Scientist: The target is a TIM barrel protein from Actinomycetes: MLLDLYHLAANGQDVPRAVREEGATAGHCQIADFPGRGEPGSGTLPLAAWLADLRAAGYDGWVGLEYKPTVPTAESFGALPDLI

The starting minibinder is: SPPSDEYIRIRINLKKGAALKVRIRREDDDKEVRYIMRFKPDPEDEEARKKARRELVRRLAELVKEDEQ

Structure prediction before any mutation:
């Protein structure tokens, strides 16, 4: 079961609720920022808060970032320390 | 010139002491470059933990820059 927070947010869904209700049973989680599916920090989503909520819900697996960088690739990692 | 359609896939493990796995896939040449970054078990001190994570990410950025040259 994949919990894709980018597409939930892009479709106007209640992401905090989905994380709380589905997080413990998710097999994988995927994120990108919105708008634009860019790197964390390129948009307005509270990704660090959502990942903290995911961990609190009992998810301890992998989180996949799948994005198109808005800057050179090596410069797109600035928000990662806040997520890990 | 660098491809404009680069697609990045990074995997973060949320468990204490886990690895950061980075896979970079470029759509325009169908190549995949992979980095596997491990850090030792997280320090107990919160500020030391944050500093170690920033250092890991700086090292990742340096490796990616070197591969792009």

Every structure here is predicted, and every verdict on binding comes from scoring those modelled interfaces rather than from measurement.

What does the edit D5Q do, in the loop before the binder's first strand?

Colleague: Predicted binding is about the same. D5 only grazes the target's K68, and the neutral glutamine finds no lasting partner, so there seems little to lose here. The starting design stays.

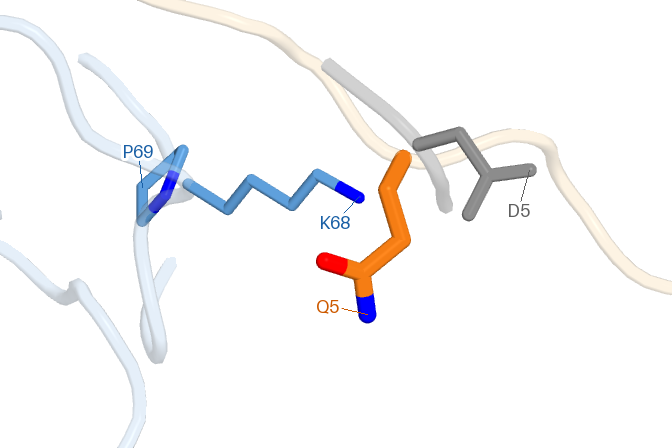
D5Q near target K68 and P69, with the old side chain gray, the new one orange and target residues blue. Throughout, dashed lines are the polar contacts of just the one model drawn; the text goes by what most predictions agree on, which may be fewer bonds.

Scientist: And K65R, in the binder's helix?

Colleague: It ties with the starting design by the score and is not kept. Both long, positive side chains rest against the target's A74. Binder F39 gains a contact with target I84, without evident benefit.

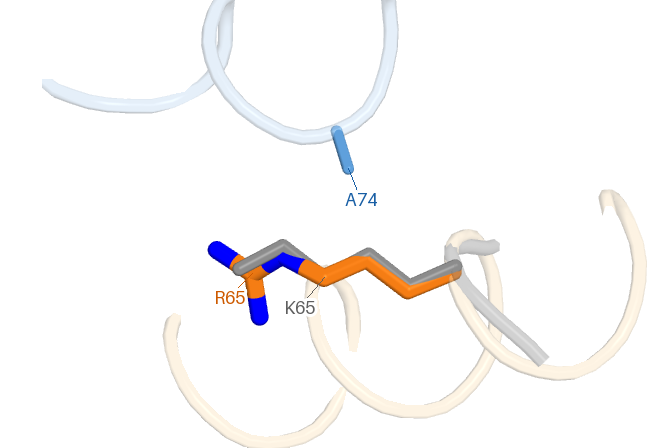
K65R beside target A74.

Scientist: What about I8V in the first strand, together with L14A in the loop after it?

Colleague: This design is predicted to bind better and becomes the best design so far. The shorter V8 keeps the backbone hydrogen bond to target Y67 and the packing against Y67 and P69, but loses T73. A14 gives up leucine's packing against target L54, R55 and V63, while still touching Y59 and bonding to the G61 backbone. This design alone cannot tell us which edit helps.

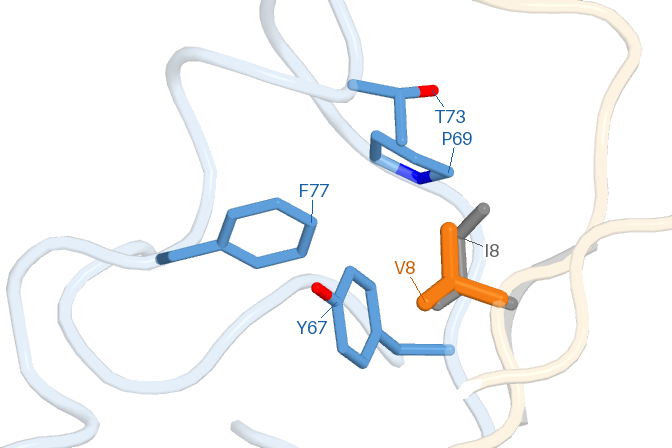
I8V with target Y67, P69, T73 and F77.

Scientist: How does N13P fare, at the end of that strand?

Colleague: It is predicted to strengthen binding and is carried forward. Proline lies against target W62, as asparagine does. Its ring restricts the backbone and may hold the strand's end in a suitable shape. Elsewhere, binder D5 gains a salt bridge to target K68 and binder R11 reaches target H28, though some other contacts with target Y67 and K68 disappear.

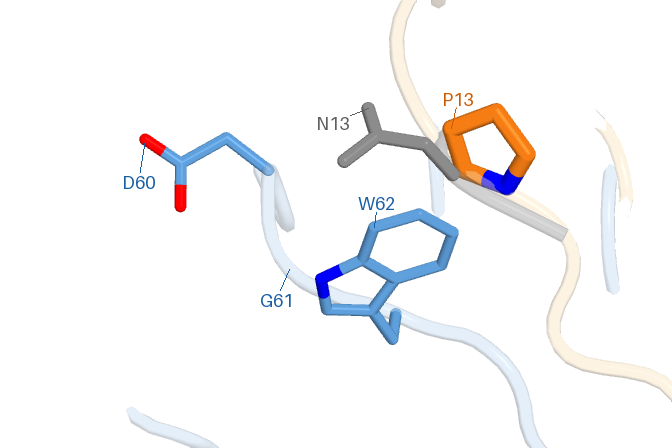
N13P with target D60, G61 and W62.

Scientist: What does K65R do in this new background?

Colleague: It leaves predicted binding essentially unchanged, so lysine stays. Arginine sits more fully against target A74, which lysine now only brushes, while binder D5 loses its salt bridge to target K68.

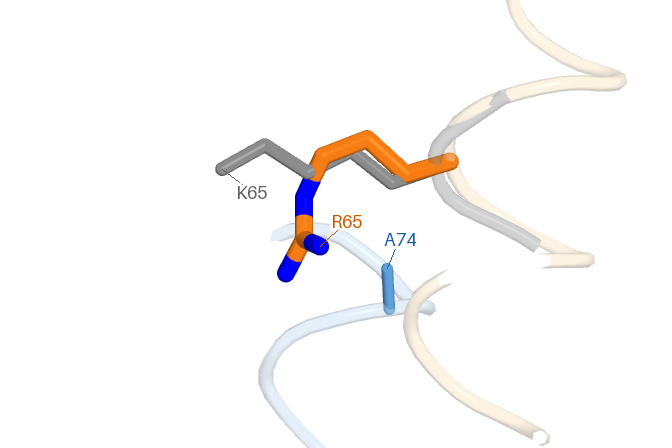
K65R and target A74.

Scientist: Suppose the loop gets its leucine back, with A14L alone.

Colleague: Predicted binding is far weaker than for the best design so far. Leucine regains target L54, R55 and V63, but both it and binder K15 lose the packing against target D60. A branched hydrophobic group may keep this loop from seating well, even though it touches more of the target.

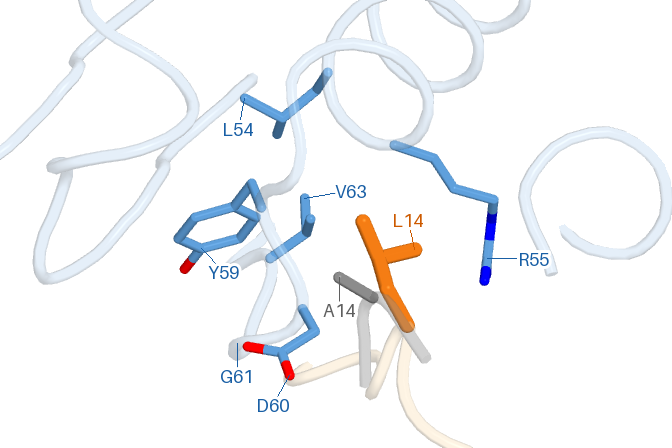
A14L among target L54, R55, Y59, D60, G61 and V63.

Scientist: What about I10Y in the middle of the first strand, with E68L at the helix's end?

Colleague: The pair underperforms badly in silico. Y10 keeps isoleucine's contacts with target L65 and F77 and adds Y67 and L80. L68 loses glutamate's faint touch on target T73 and A74. A large ring with a polar hydroxyl may fit the hydrophobic patch poorly, but the two edits are not separated.

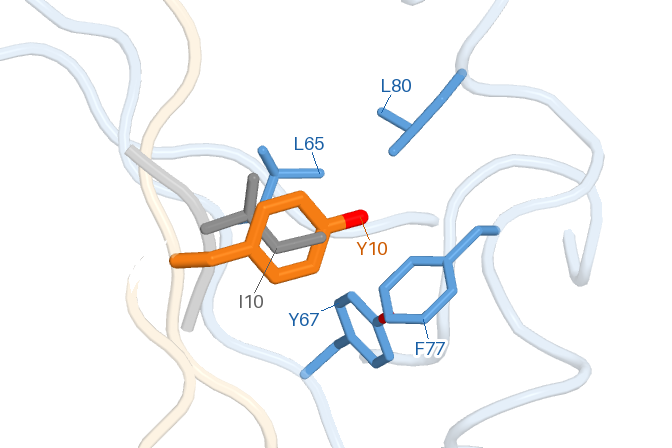
I10Y with target L65, Y67, F77 and L80.

Scientist: And R53Q, in the helix?

Colleague: That design is predicted to bind much worse. Glutamine preserves both the packing against target I84 and the hydrogen bond to its backbone, and adds P81, so these contacts don't explain the drop. Since I84 ends the target chain as modelled, arginine's positive charge may be useful near the terminal carboxylate.

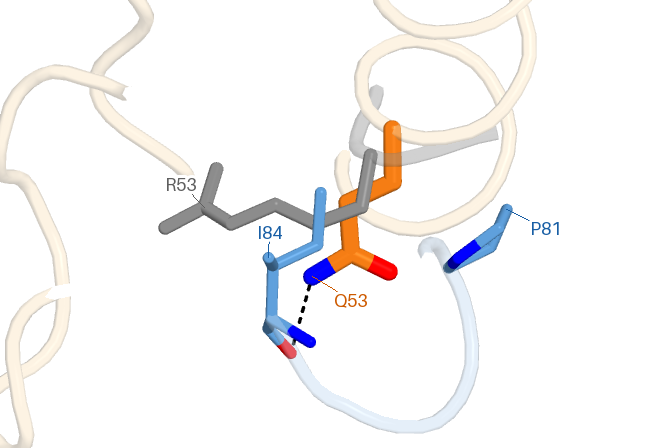
R53Q beside target P81 and I84.

Scientist: What happens when I10Y comes with A19P in the second strand and V57I in the helix?

Colleague: The design is far inferior by the score, and it cannot be placed reliably on the target. In the best design so far, binder I10 and V57 both meet target F77, so enlarging both could crowd it. A19 hardly reaches target W62, but proline there could disturb the binder's own sheet. These remain guesses.

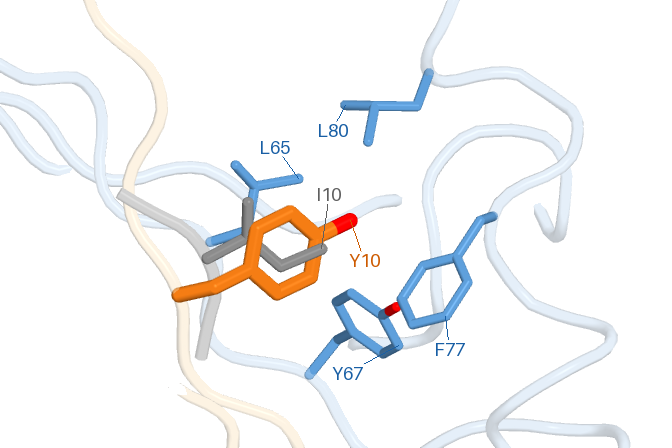
I10Y and target L65, Y67, F77 and L80.

Scientist: How about the neighboring loop edits A14L and K15P?

Colleague: Together they are predicted to weaken binding greatly. L14 lies against target R55 and V63, but loses alanine's contacts with Y59 and D60 and its backbone hydrogen bond to R55. P15 still touches target D60, without a complementary charge. Leucine alone already costs a lot, so proline's share is unclear.

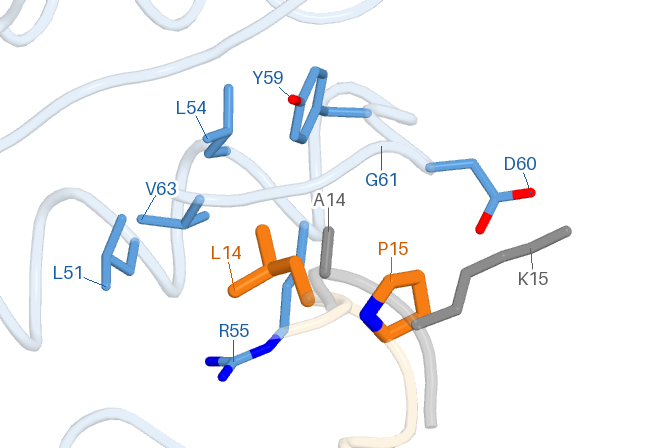
A14L and K15P near target R55, Y59, D60, G61 and V63.

Scientist: What does F39M do, in another binder loop?

Colleague: It underperforms the best design so far in silico. Phenylalanine leans on target I84, whereas methionine makes no stable contact with the target. The rigid ring probably covers that hydrophobic side chain better than a flexible chain can. New packing by binder I10 and I12 does not compensate.

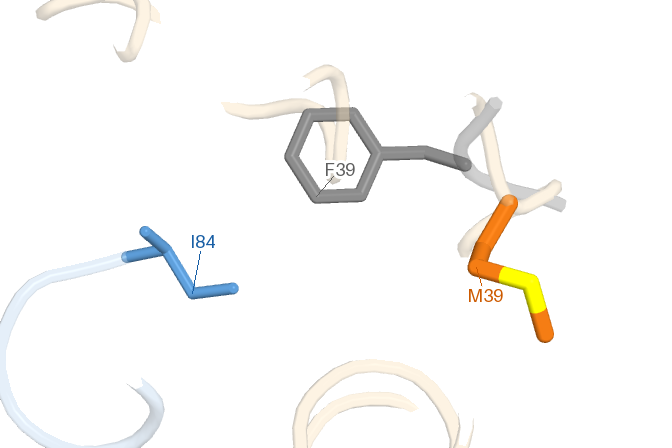
F39M near target I84.

Scientist: And L60V, in the helix?

Colleague: Predicted binding is much weaker. Both residues touch target F77, so the contacts alone offer little explanation. Valine is shorter and branches close to the backbone, which suits helices less well, so it may loosen the packing or destabilize the helix.

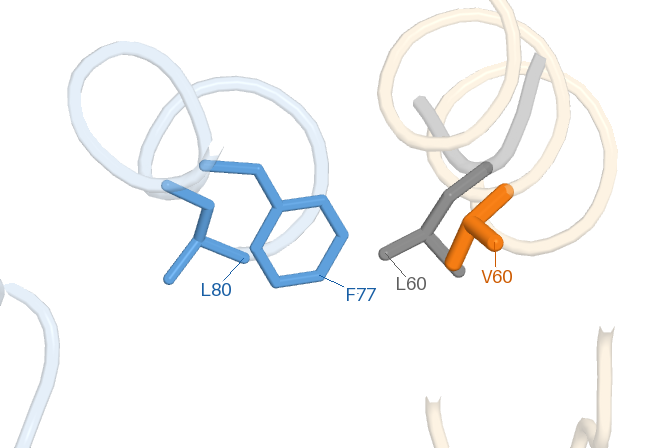
L60V with target F77 and L80.

Scientist: What comes of combining Y7H in the first strand, A14I in the loop and K65M in the helix?

Colleague: The combination is predicted to bind worse. H7 stays against target Y67 but loses tyrosine's hydrogen bond and packing with E66. I14 adds packing against target L51 and R55, and M65 settles against target A74. Meanwhile, binder D5 and K15 lose their respective partners, target K68 and D60. The loop's behavior recalls A14L, though no single edit can take the blame.

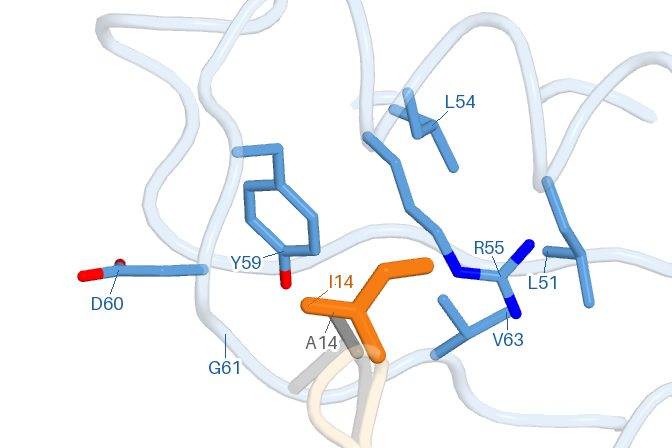
A14I among target L51, R55, Y59, D60 and G61.

Scientist: What about R9Q, I10R and I12V, all in the first strand?

Colleague: This design is predicted to bind far worse, and no trustworthy bound arrangement emerges. The edits remove a positive charge beside target E66, put one where isoleucine meets the hydrophobic L65 and F77 of the target, and shorten the side chain touching target I84. Burying that new charge is a plausible problem, but it is not tested alone.

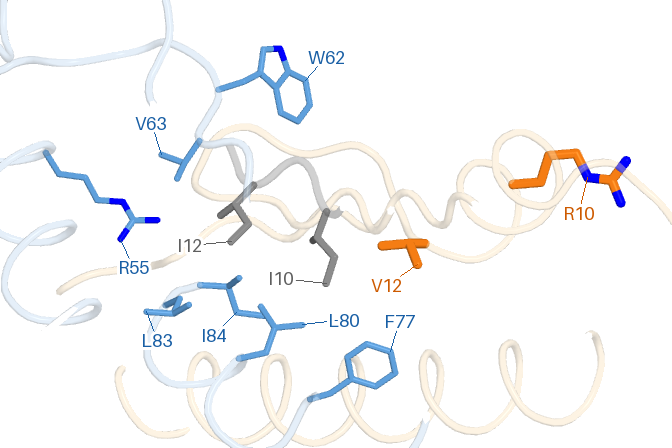
I12V and I10R laid onto the earlier design's pose, near target V63, F77, L80, L83 and I84.

Scientist: How does the loop edit K15L do by itself?

Colleague: By the score, it is greatly inferior. Lysine lies against the target's acidic D60, while leucine finds no consistent partner. A hydrophobic side chain has little to offer a carboxylate, which may explain part of the loss. Binder Y7, R11 and L20 also lose packing against the target.

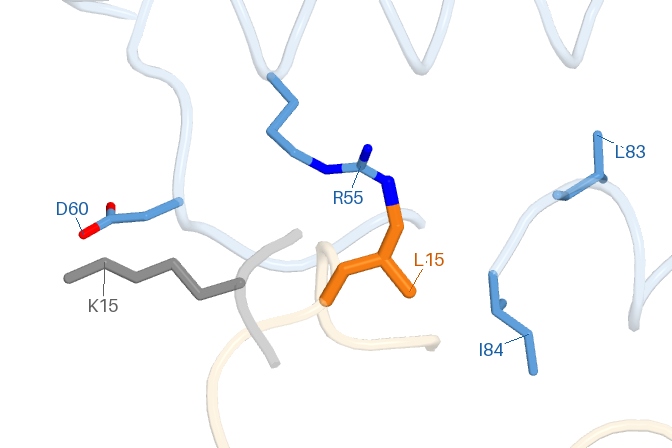
K15L with target R55, D60, L83 and I84.

Scientist: And D5E, back before the first strand?

Colleague: It is predicted to weaken binding. In the best design so far, D5 forms a salt bridge with target K68, which glutamate scarcely reaches. The charge is the same, so the extra length probably misplaces it. The earlier tie for D5Q comes from a background without that bridge.

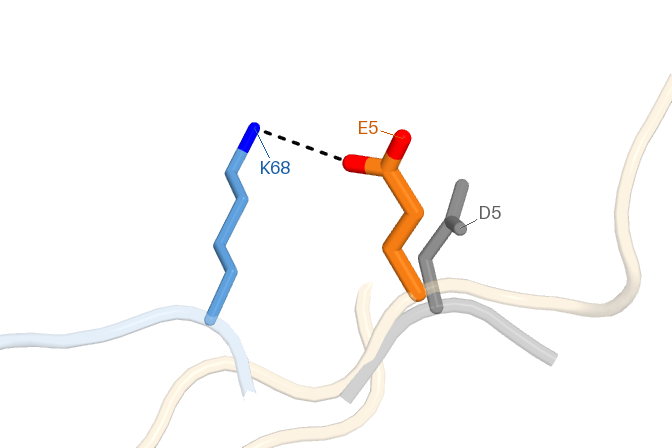
D5E beside target K68.

Scientist: What about Y7R in the strand, A14R in the loop and E68L in the helix?

Colleague: This design outperforms the best design so far in silico, and all three edits are carried forward. R14 lies along target Y59, D60, G61 and V63 and hydrogen-bonds to the L83 backbone. That long reach with a polar tip may offset losing alanine's backbone hydrogen bonds and approaching the target's positive R55. R7 only skims target Y67 and K68, and L68 has no regular partner. Elsewhere, binder S4, I12 and R53 gain contacts while binder D5 loses its salt bridge. The contacts point toward R14, but its effect is not isolated.

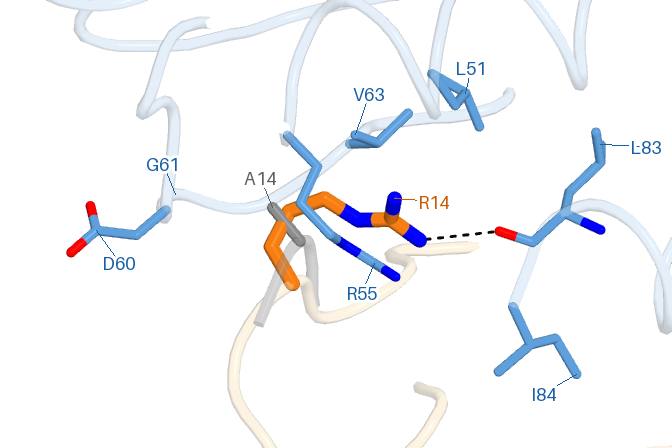
A14R among target R55, D60, G61, V63 and L83.

Scientist: From there, what does R14A do alongside R26I and R34I, in the second and third strands?

Colleague: Predicted binding becomes far weaker, so the arginines stay. A14 recovers its backbone hydrogen bonds to target R55 and G61 but loses V63 and L83. Binder positions 26 and 34 have no sustained target contact before or after. The result fits a useful role for R14, although the other edits could affect the binder's fold or act through its overall charge.

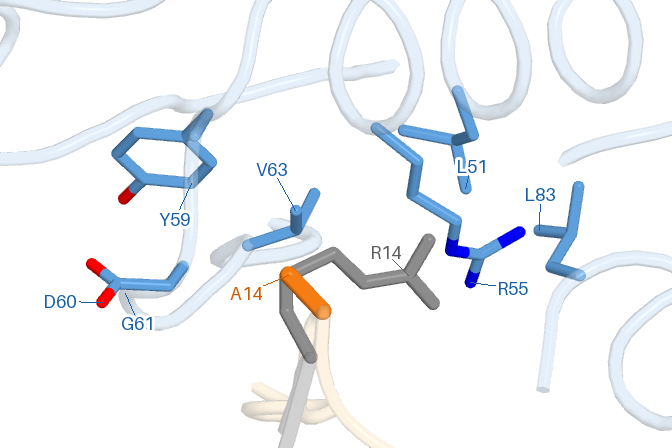
R14A with target R55, Y59, D60, G61, V63 and L83.

Scientist: And L56A, in the helix?

Colleague: It is inferior by the score. Leucine only just reaches target I84, and alanine loses even that. So small a contact hardly explains the result; leucine may instead support the binder's own packing behind the interface.

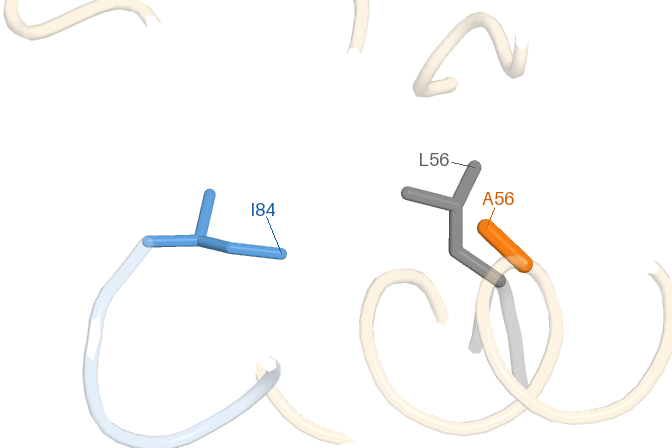
L56A near target I84.

Scientist: Which design is best overall?

Colleague: The one carrying Y7R, I8V, N13P, L14R and E68L relative to the start. It is predicted to bind far better than the starting design, and its interface is modelled with confidence. Its sequence is: SPPSDERVRIRIPRKKGAALKVRIRREDDDKEVRYIMRFKPDPEDEEARKKARRELVRRLAELVKEDLQ

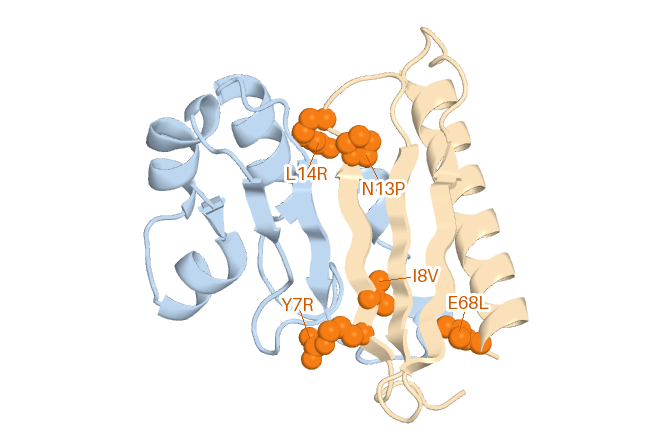
The final complex, with the target pale blue, the binder pale orange and side chains that differ from the start as orange spheres.

Scientist: So what does this target want from a binder?

Colleague: The predictions favor a strand that pairs with the target's own, with binder positions 8, 10 and 12 making backbone hydrogen bonds to target Y67, L65 and V63. Valine at 8 and isoleucine at 10 and 12 supply the hydrophobic packing. Between them, binder R9 pairs with target E66 and binder R11 lies against target W62. Proline is favored over asparagine where the strand ends.

In the following loop, they favor alanine over leucine at binder position 14, and the best design has an arginine there that reaches the backbone of target L83. Lysine suits position 15, beside target D60. On the helix, hydrophobic V57, L60 and V64 of the binder cover target F77, while the binder's positive R53 and aromatic loop residue F39 meet target I84.

The predictions argue against branched hydrophobic residues at binder positions 14 and 15, shortening the leucines at 56 and 60, and trading R53 for glutamine or F39 for methionine. Tyrosine and arginine at position 10 also look risky, though they appear only alongside other edits. Several designs that add contacts are predicted to bind worse, so a side chain's fit to its site appears to matter more than how much of the target it touches.